Researcher: The target is a group 1 truncated hemoglobin from Bailinhaonella thermotolerans, a small heme protein; the sequence may be one domain of it. The binder is a 65-residue minibinder.
Target sequence: MDLSVYERLGGSYTLARVIPHFYVRLLTDSALAGRLRGVDVGRLACRQLEFLGALMGGPPMGRDVDLAGAHRRLGITDGDFDRAVAHLAESLRAHGATAEEAEVVVECVGLFRDQIVSAPVDTA
Starting binder sequence: PLSEETKEELKQIKELKEFAKKFLEDAEEELEEEDGDNYILIELFREGMEEAIKKYLQILIRRRQ
What does the site look like?

Modeller: It is a helical surface with a greasy centre and a charged edge. The target's Y13, A16, I19, P20, Y23, V24, L27, V41, A45 and L49 supply most of the nonpolar surface. Its R17, R43, R47 and R63 bring positive charge, and D40 is a lone acid among them. Every structure and every outcome discussed here is a model's prediction, not a laboratory measurement.

Researcher: And how does the starting binder sit on it?

Modeller: With two helices. On helix 1, binder L16, F19 and F23 cover the greasy part around Y23, L27 and V41, while E29, E30, E33 and E34 face the target's arginines. On helix 2, F45 sits among A16, I19, P20, A45 and L49, L44 meets Y13, and E47 and E51 pair with R17. Binder D26 lies close to D40, acid near acid.

Researcher: Start with F45 on helix 2. What is the consequence of F45M for target engagement?

Modeller: Probably weaker engagement, so the working design stays as it is. F45 touches A16, I19, P20, A45 and L49; M45 keeps only A16. E30 picks up contacts with C46 and R47, which evidently don't compensate. My inference is that a flat aromatic ring fills this greasy pocket better than a thin, flexible methionine.

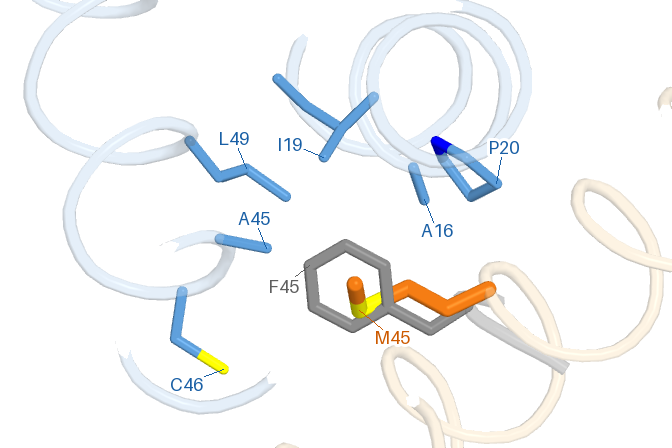
F45M, with the old side chain in gray, the new one in orange and target residues A16, I19, P20, A45, C46 and L49 in blue. These views use one predicted model apiece and draw its polar contacts as dashes; a bond that most other predictions lack is treated as absent in the text.

Researcher: Next round, helix 1. Would D26Q likely compromise the hold of the binder on the target?

Modeller: Unlikely; the predicted hold stays about the same, and the substitution isn't carried forward. D26 lies against G42 and R43 with its charge near D40. Q26 keeps those neighbours and hydrogen-bonds to both D40 and the backbone of G42. But K22 loses its salt bridge with D40. A fair inference is a trade: one repulsion relieved, one attraction given up.

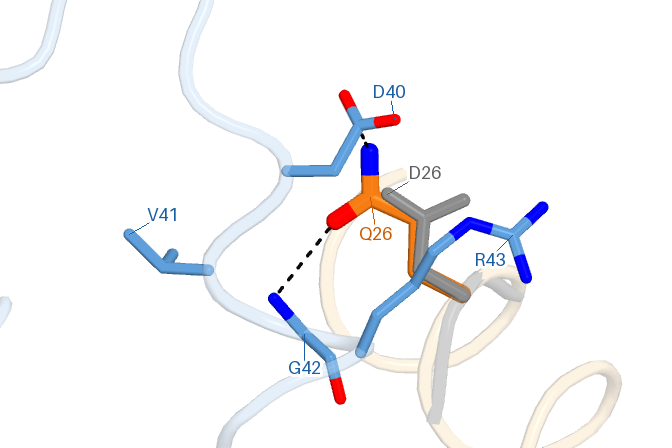
D26Q beside target residues D40, V41, G42 and R43.

Researcher: Would E33S/E34N/E51Q be a gain or a loss for binding to the target?

Modeller: A loss, by prediction, so the working design is unchanged. E33 has a salt bridge with R43, E34 one with R63, and E51 one with R17. Afterwards S33 has no lasting contact, N34 keeps a hydrogen bond to R63, and Q51 only grazes R17. Three acids facing arginines become neutral together, and the likely cost is lost charge attraction. The round can't say which of the three matters most.

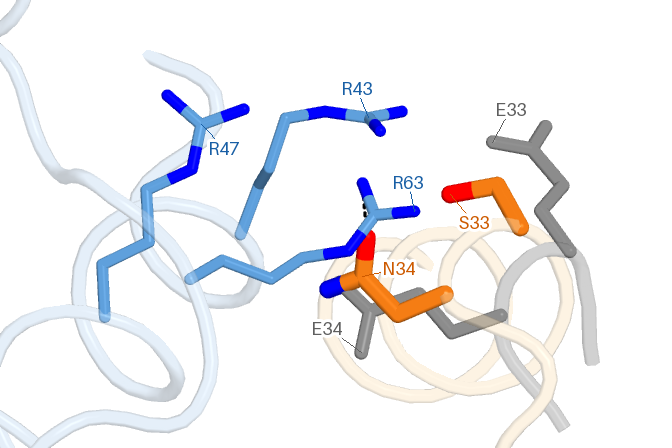
E33S and E34N near target residues R43, R47 and R63.

Researcher: Is L16M/F19Y/I53F likely to strengthen binding?

Modeller: No, it probably weakens it, and by a large margin; it is dropped. L16 rests on V24, L27 and T28, F19 on Y23, L27 and V41, and I53 lightly on V24. With all three changed, the models no longer settle on one placement of the binder, so there are no new contacts to read. One possible reason is that tyrosine brings a polar hydroxyl into a greasy area, but the round doesn't separate it from the other two.

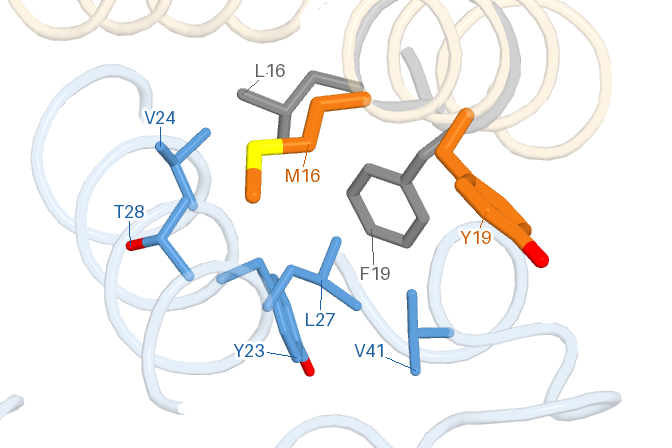
L16M and F19Y laid onto the earlier design's pose, with target residues Y23, V24, L27, T28 and V41.

Researcher: Is the D26Q/E30D/E34N variant worth synthesizing if my goal is tighter binding?

Modeller: Yes, likely worth it: it is predicted to bind better, and it becomes the working design. Q26 again hydrogen-bonds to D40 and the G42 backbone, and again K22 loses its salt bridge with D40. D30 still touches R43 but without the salt bridge E30 had, and N34 now only grazes R63. Elsewhere, Q12 reaches T28, and the backbones of A27 and G42 hydrogen-bond.

Researcher: So which substitution earns the credit?

Modeller: None can be singled out. D26Q alone looks neutral, and E30D hasn't been seen alone. The closer approach of Q12 and A27 hints that helix 1 sits a little better, but that is an inference.

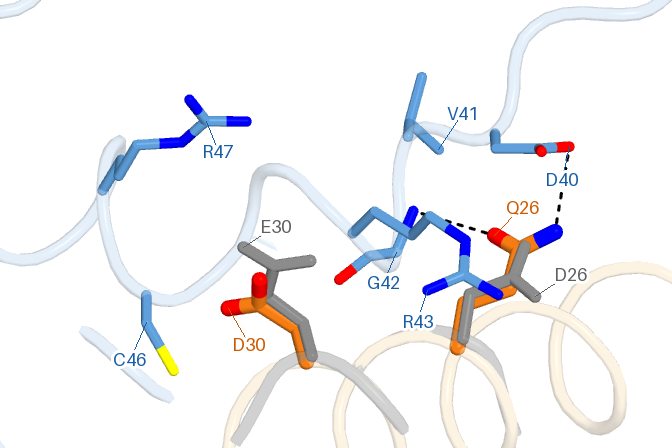
D26Q and E30D with target residues D40, V41, G42, R43, C46 and R47.

Researcher: From that new working design, what would L44Q/F45W/E51D do to target engagement?

Modeller: Probably much weaker engagement, so nothing is kept. L44 lies on Y13, F45 sits among A16, I19, P20 and A45, and E51 pairs with R17. The variant has no placement the models agree on, so its contacts can't be compared. L44Q puts a polar group where a greasy one was, and F45W a bulkier ring into a filled pocket. Either could plausibly hurt, and the round doesn't tell them apart.

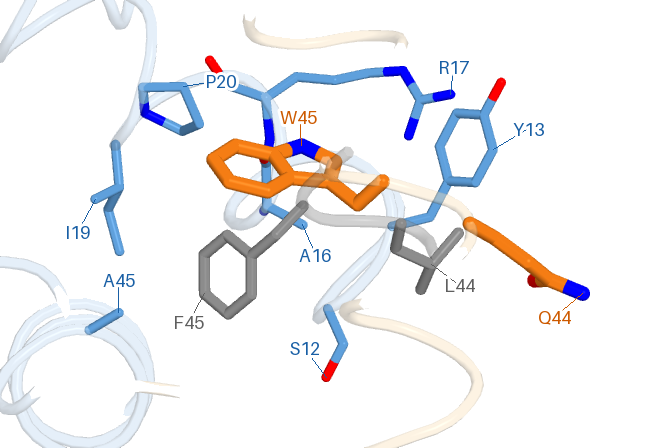
L44Q and F45W laid onto the earlier design's pose, with target residues S12, Y13, A16, R17, I19, P20 and A45.

Researcher: Then take that position alone. Would L44G likely compromise the hold of the binder?

Modeller: Yes, likely compromising it, so leucine stays. L44 rests on Y13; G44 merely skims Y13, A16 and R17. Q12 also loses T28, L16 loses L27, and E47 loses its salt bridge with R17. K22 regains its salt bridge with D40, without rescuing the prediction. The simplest inference is that glycine has no side chain to cover Y13.

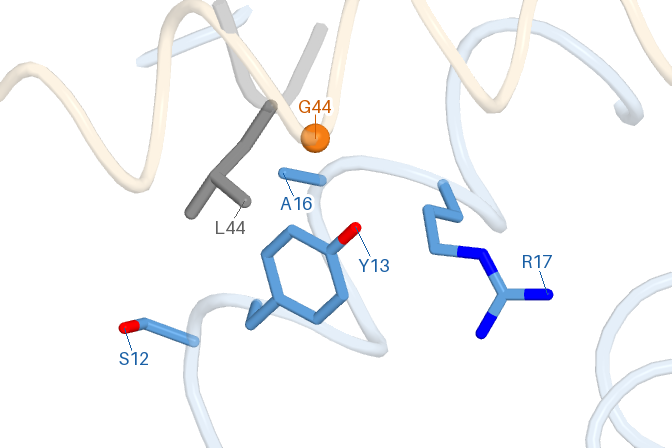
L44G near target residues S12, Y13, A16 and R17.

Researcher: Would D30L/E47L/E51F be a gain or a loss?

Modeller: A large loss, as predicted, and the working design stands. D30 lies against R43, while E47 and E51 both form salt bridges with R17. Once all three turn greasy, the models find no reliable placement. The likely reason is charge: arginines that had acidic partners now face side chains that can't answer them. The individual shares remain unknown.

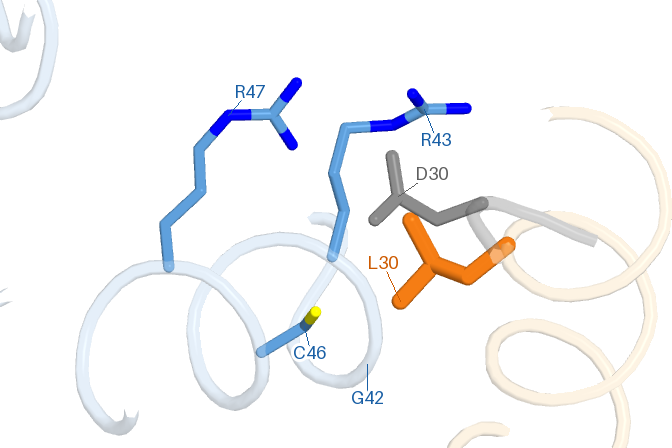
D30L with target residues G42, R43, C46 and R47.

Researcher: Is E8K/L44A/F45M likely to strengthen binding?

Modeller: No, it is probably neutral, and it isn't adopted. K8, like E8, has no lasting contact with the target. A44 still meets Y13, and M45 keeps A16, P20 and A45 and adds L49, though I19 is gone. D30 gains hydrogen bonds to the backbones of A45 and C46, while E33 loses its salt bridge with R43. Gains and losses may simply balance.

Researcher: F45M looked harmful on its own earlier.

Modeller: It did, in the starting design. Here it keeps more of its contacts and has company, so its own effect is hidden.

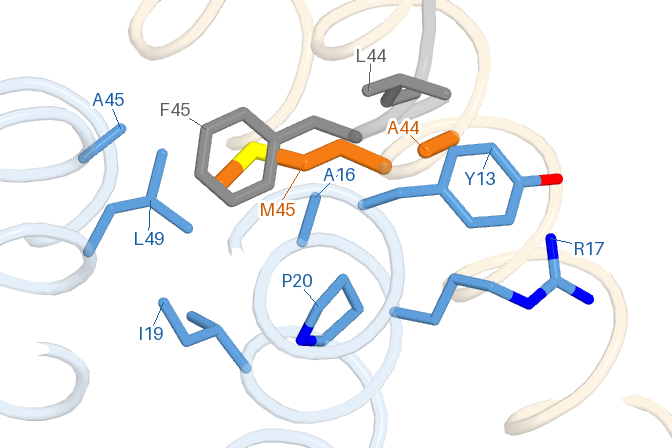
L44A and F45M with target residues Y13, A16, R17, I19, P20, A45 and L49.

Researcher: Now the first half of helix 1. Is the Q12L variant worth synthesizing for tighter binding?

Modeller: Probably not; predicted binding looks unchanged, and Q12 remains. Both glutamine and leucine touch T28. F45 gains C46 and K55 loses H21, with no visible net effect. Making this position greasy is tolerated, but here it brings no advantage.

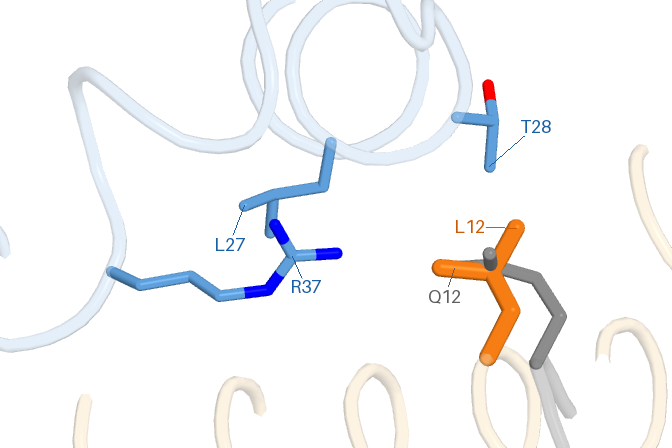
Q12L with target residues L27, T28 and R37.

Researcher: What is the consequence of F19I/L41T/K55E?

Modeller: Probably far weaker engagement, so it is set aside. F19 covers Y23, L27 and V41, L41 lightly touches C46 and L49, and K55 rests on H21. The variant gives no dependable placement. F19 has the broadest contacts of the three, so losing its aromatic ring is a reasonable suspect, though the combination proves nothing about it alone.

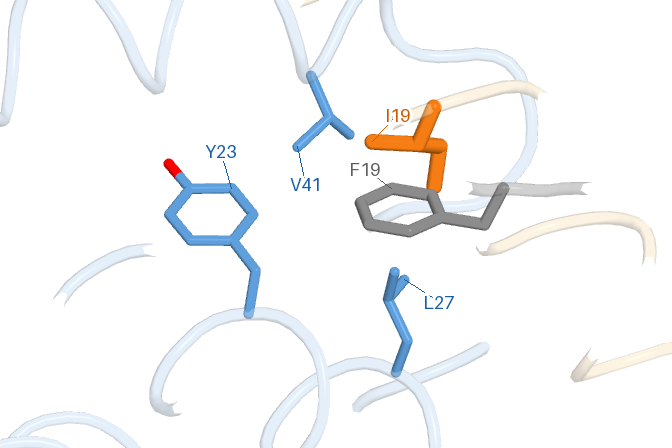
F19I laid beside target residues Y23, L27 and V41.

Researcher: Back to position 12. Would Q12M likely compromise the hold?

Modeller: Unlikely; the predicted hold tightens, and Q12M joins the working design. M12 touches T28, just as Q12 does, and no other contact changes.

Researcher: Then why would methionine help when leucine doesn't?

Modeller: The contacts don't say. Both are nonpolar and both reach T28, so greasiness alone can't be the answer. Methionine's longer, unbranched chain may suit the spot, but that is only a guess.

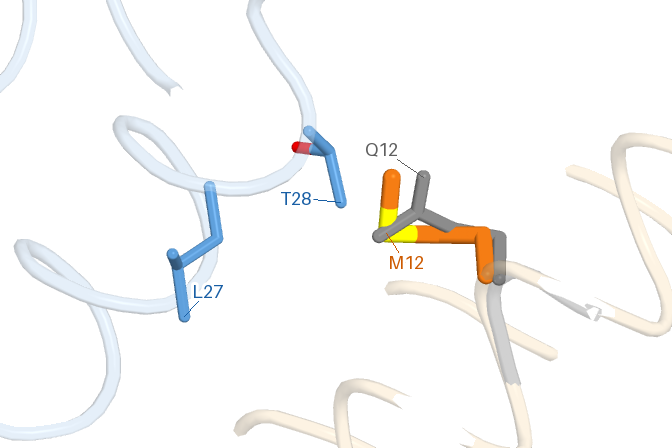
Q12M with target residues L27 and T28.

Researcher: With that in place, would F45M be a gain or a loss for binding?

Modeller: A loss again, by prediction, so F45 stays. M45 holds A16, P20 and L49 but gives up I19 and A45. Nearby, F23 loses A45, E51 its contact with R17's side chain surface, and A52 loses P20. K22 regains D40, which again isn't enough. The same inference fits: the aromatic ring covers this pocket more fully.

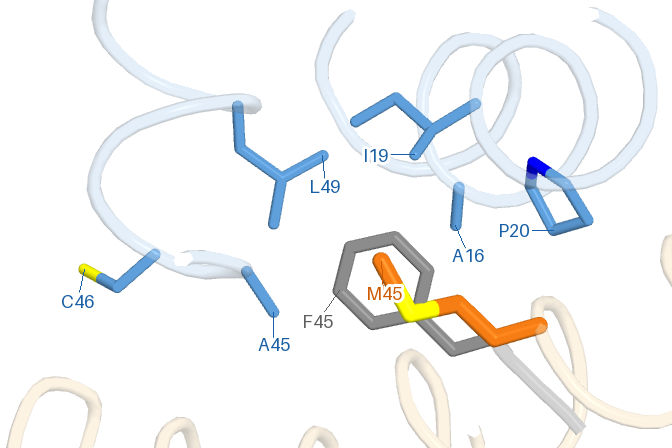
F45M in the updated design, with target residues A16, I19, P20, A45, C46 and L49.

Researcher: Is E32K likely to strengthen binding?

Modeller: No, it is probably neutral, and it isn't carried forward. Neither E32 nor K32 has a lasting contact with the target. L31 gains C46, with no predicted benefit. Reversing a charge seems to matter little where the side chain doesn't meet the target.

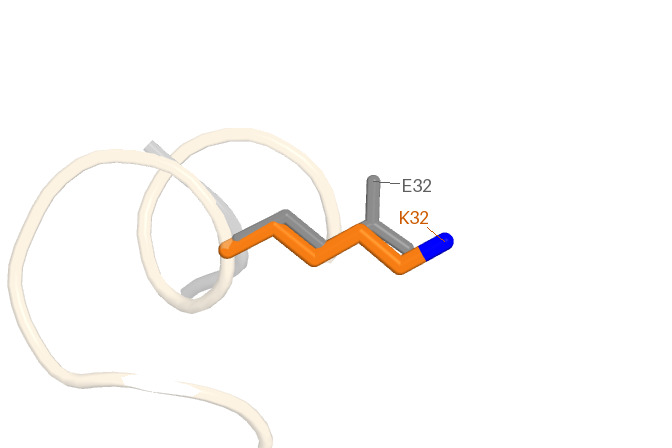
E32K, where no target residue is close enough to be drawn.

Researcher: Is the Y56Q variant worth synthesizing if I want tighter binding?

Modeller: No, it probably binds much worse, and Y56 stays. This is puzzling at the position itself: Y56 rests on T28, while Q56 touches V24 and T28 and even hydrogen-bonds to T28. Elsewhere, E33 loses its salt bridge with R43 and F45 loses L49. Losing an aromatic ring may be the cause, but the contacts don't account for so large a drop.

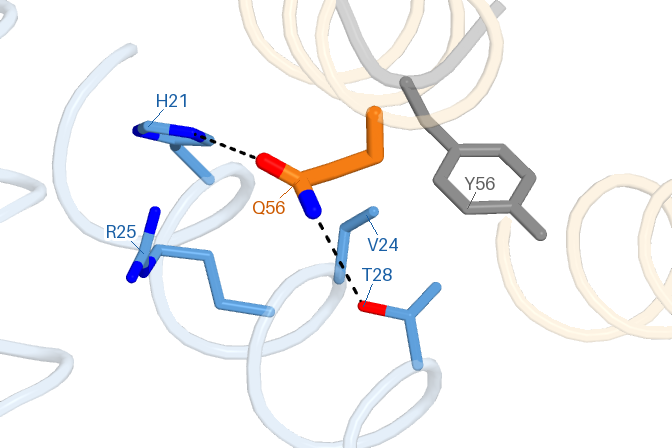
Y56Q with target residues H21, V24, R25 and T28.

Researcher: What would L44G/F45M/R64Y do to engagement?

Modeller: Probably weaken it greatly, so it is rejected. G44 only skims Y13, A16 and R17. M45 keeps A16, P20 and A45 and gains a backbone-to-backbone hydrogen bond with A16, but loses I19 and L49. Neither R64 nor Y64 has a lasting target contact. L44G and F45M each look harmful alone, so thinning the greasy contact twice is a likely reason, though R64Y isn't isolated.

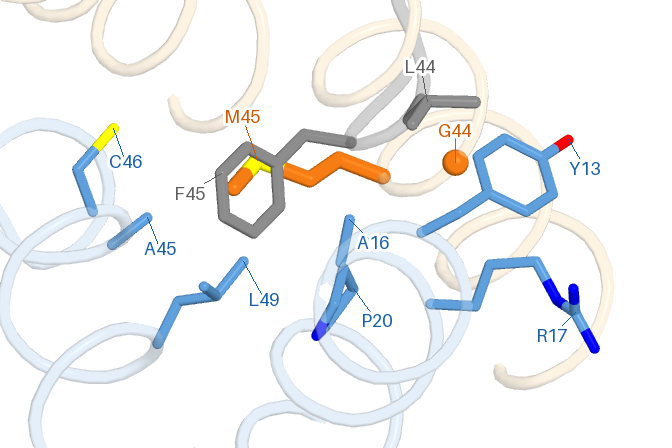
L44G and F45M with target residues Y13, A16, R17, P20, A45, C46 and L49.

Researcher: Would L44Y likely compromise the hold?

Modeller: Unlikely; the predicted hold stays about the same, and leucine is retained. Y44 rests on Y13 as L44 does. An aromatic side chain can evidently cover Y13 too, without adding anything the predictions reward.

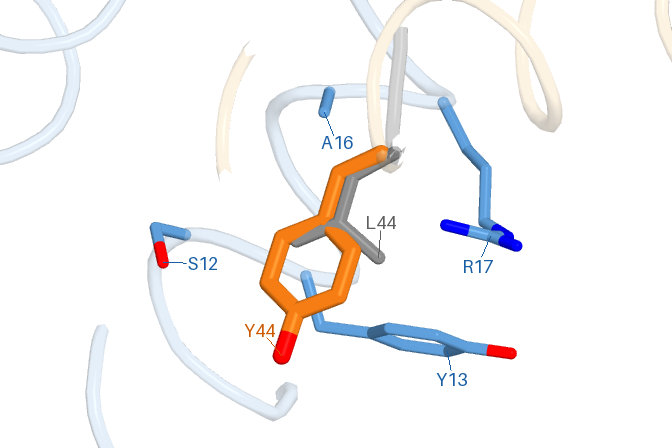
L44Y with target residues S12, Y13, A16 and R17.

Researcher: And would A27R, on helix 1, be a gain or a loss?

Modeller: A large predicted loss, so alanine stays. A27 is small, and its backbone hydrogen-bonds with that of G42. With R27 the models can't place the binder consistently. The likely reason is a long, positively charged side chain forced into a close contact beside the target's own R43.

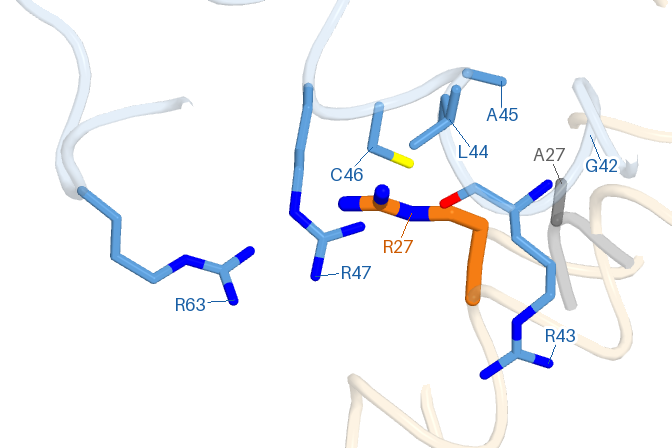
A27R laid onto the earlier design's pose, with target residues G42, R43, L44, A45, C46, R47 and R63.

Researcher: Where does that leave the design?

Modeller: The best overall is the working design from the Q12M round. It carries Q12M/D26Q/E30D/E34N and is predicted to bind better than the start. In its final model, D30 touches R43 and forms a salt bridge with R47.
Final binder sequence: PLSEETKEELKMIKELKEFAKKFLEQAEEDLEENDGDNYILIELFREGMEEAIKKYLQILIRRRQ

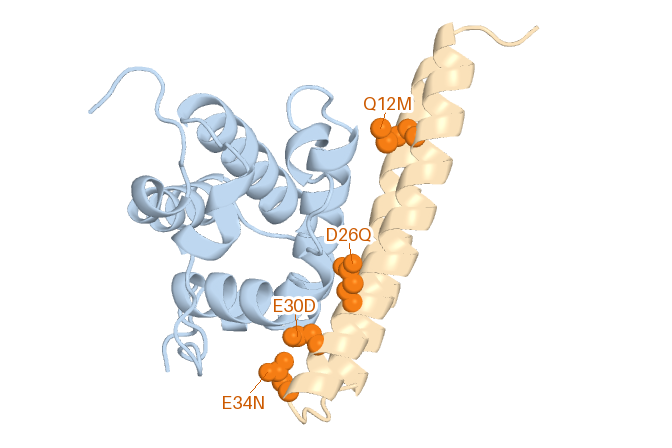
The whole final complex, target in pale blue and binder in pale orange, with the side chains that differ from the start as orange spheres.

Researcher: So what does this target want from a binder?

Modeller: The predictions favor a greasy core with acids around it. Position 45 is the clearest case: keep phenylalanine, since methionine alone looks worse in both designs where it appears. Position 44 needs a side chain over the target's Y13; leucine and tyrosine look equivalent, alanine is tolerated in a combination, and glycine is best avoided. Keep Y56, even though the contacts don't fully explain its value. L16 and F19 are sensible to keep as well, but the evidence there comes only from combined substitutions.

Researcher: And around the edge?

Modeller: Keep acids at 29, 33, 47 and 51, facing R43 and R17. Position 29 is untested, and the losses at the other three come from combinations. Not every acid is needed: E34N is part of a better design, as is D26Q, which swaps a like charge near D40 for hydrogen bonds. Keep position 27 small against G42, and avoid arginine there. At position 12, methionine is favored over glutamine and leucine. Positions that don't meet the target, such as 32, offer little to gain.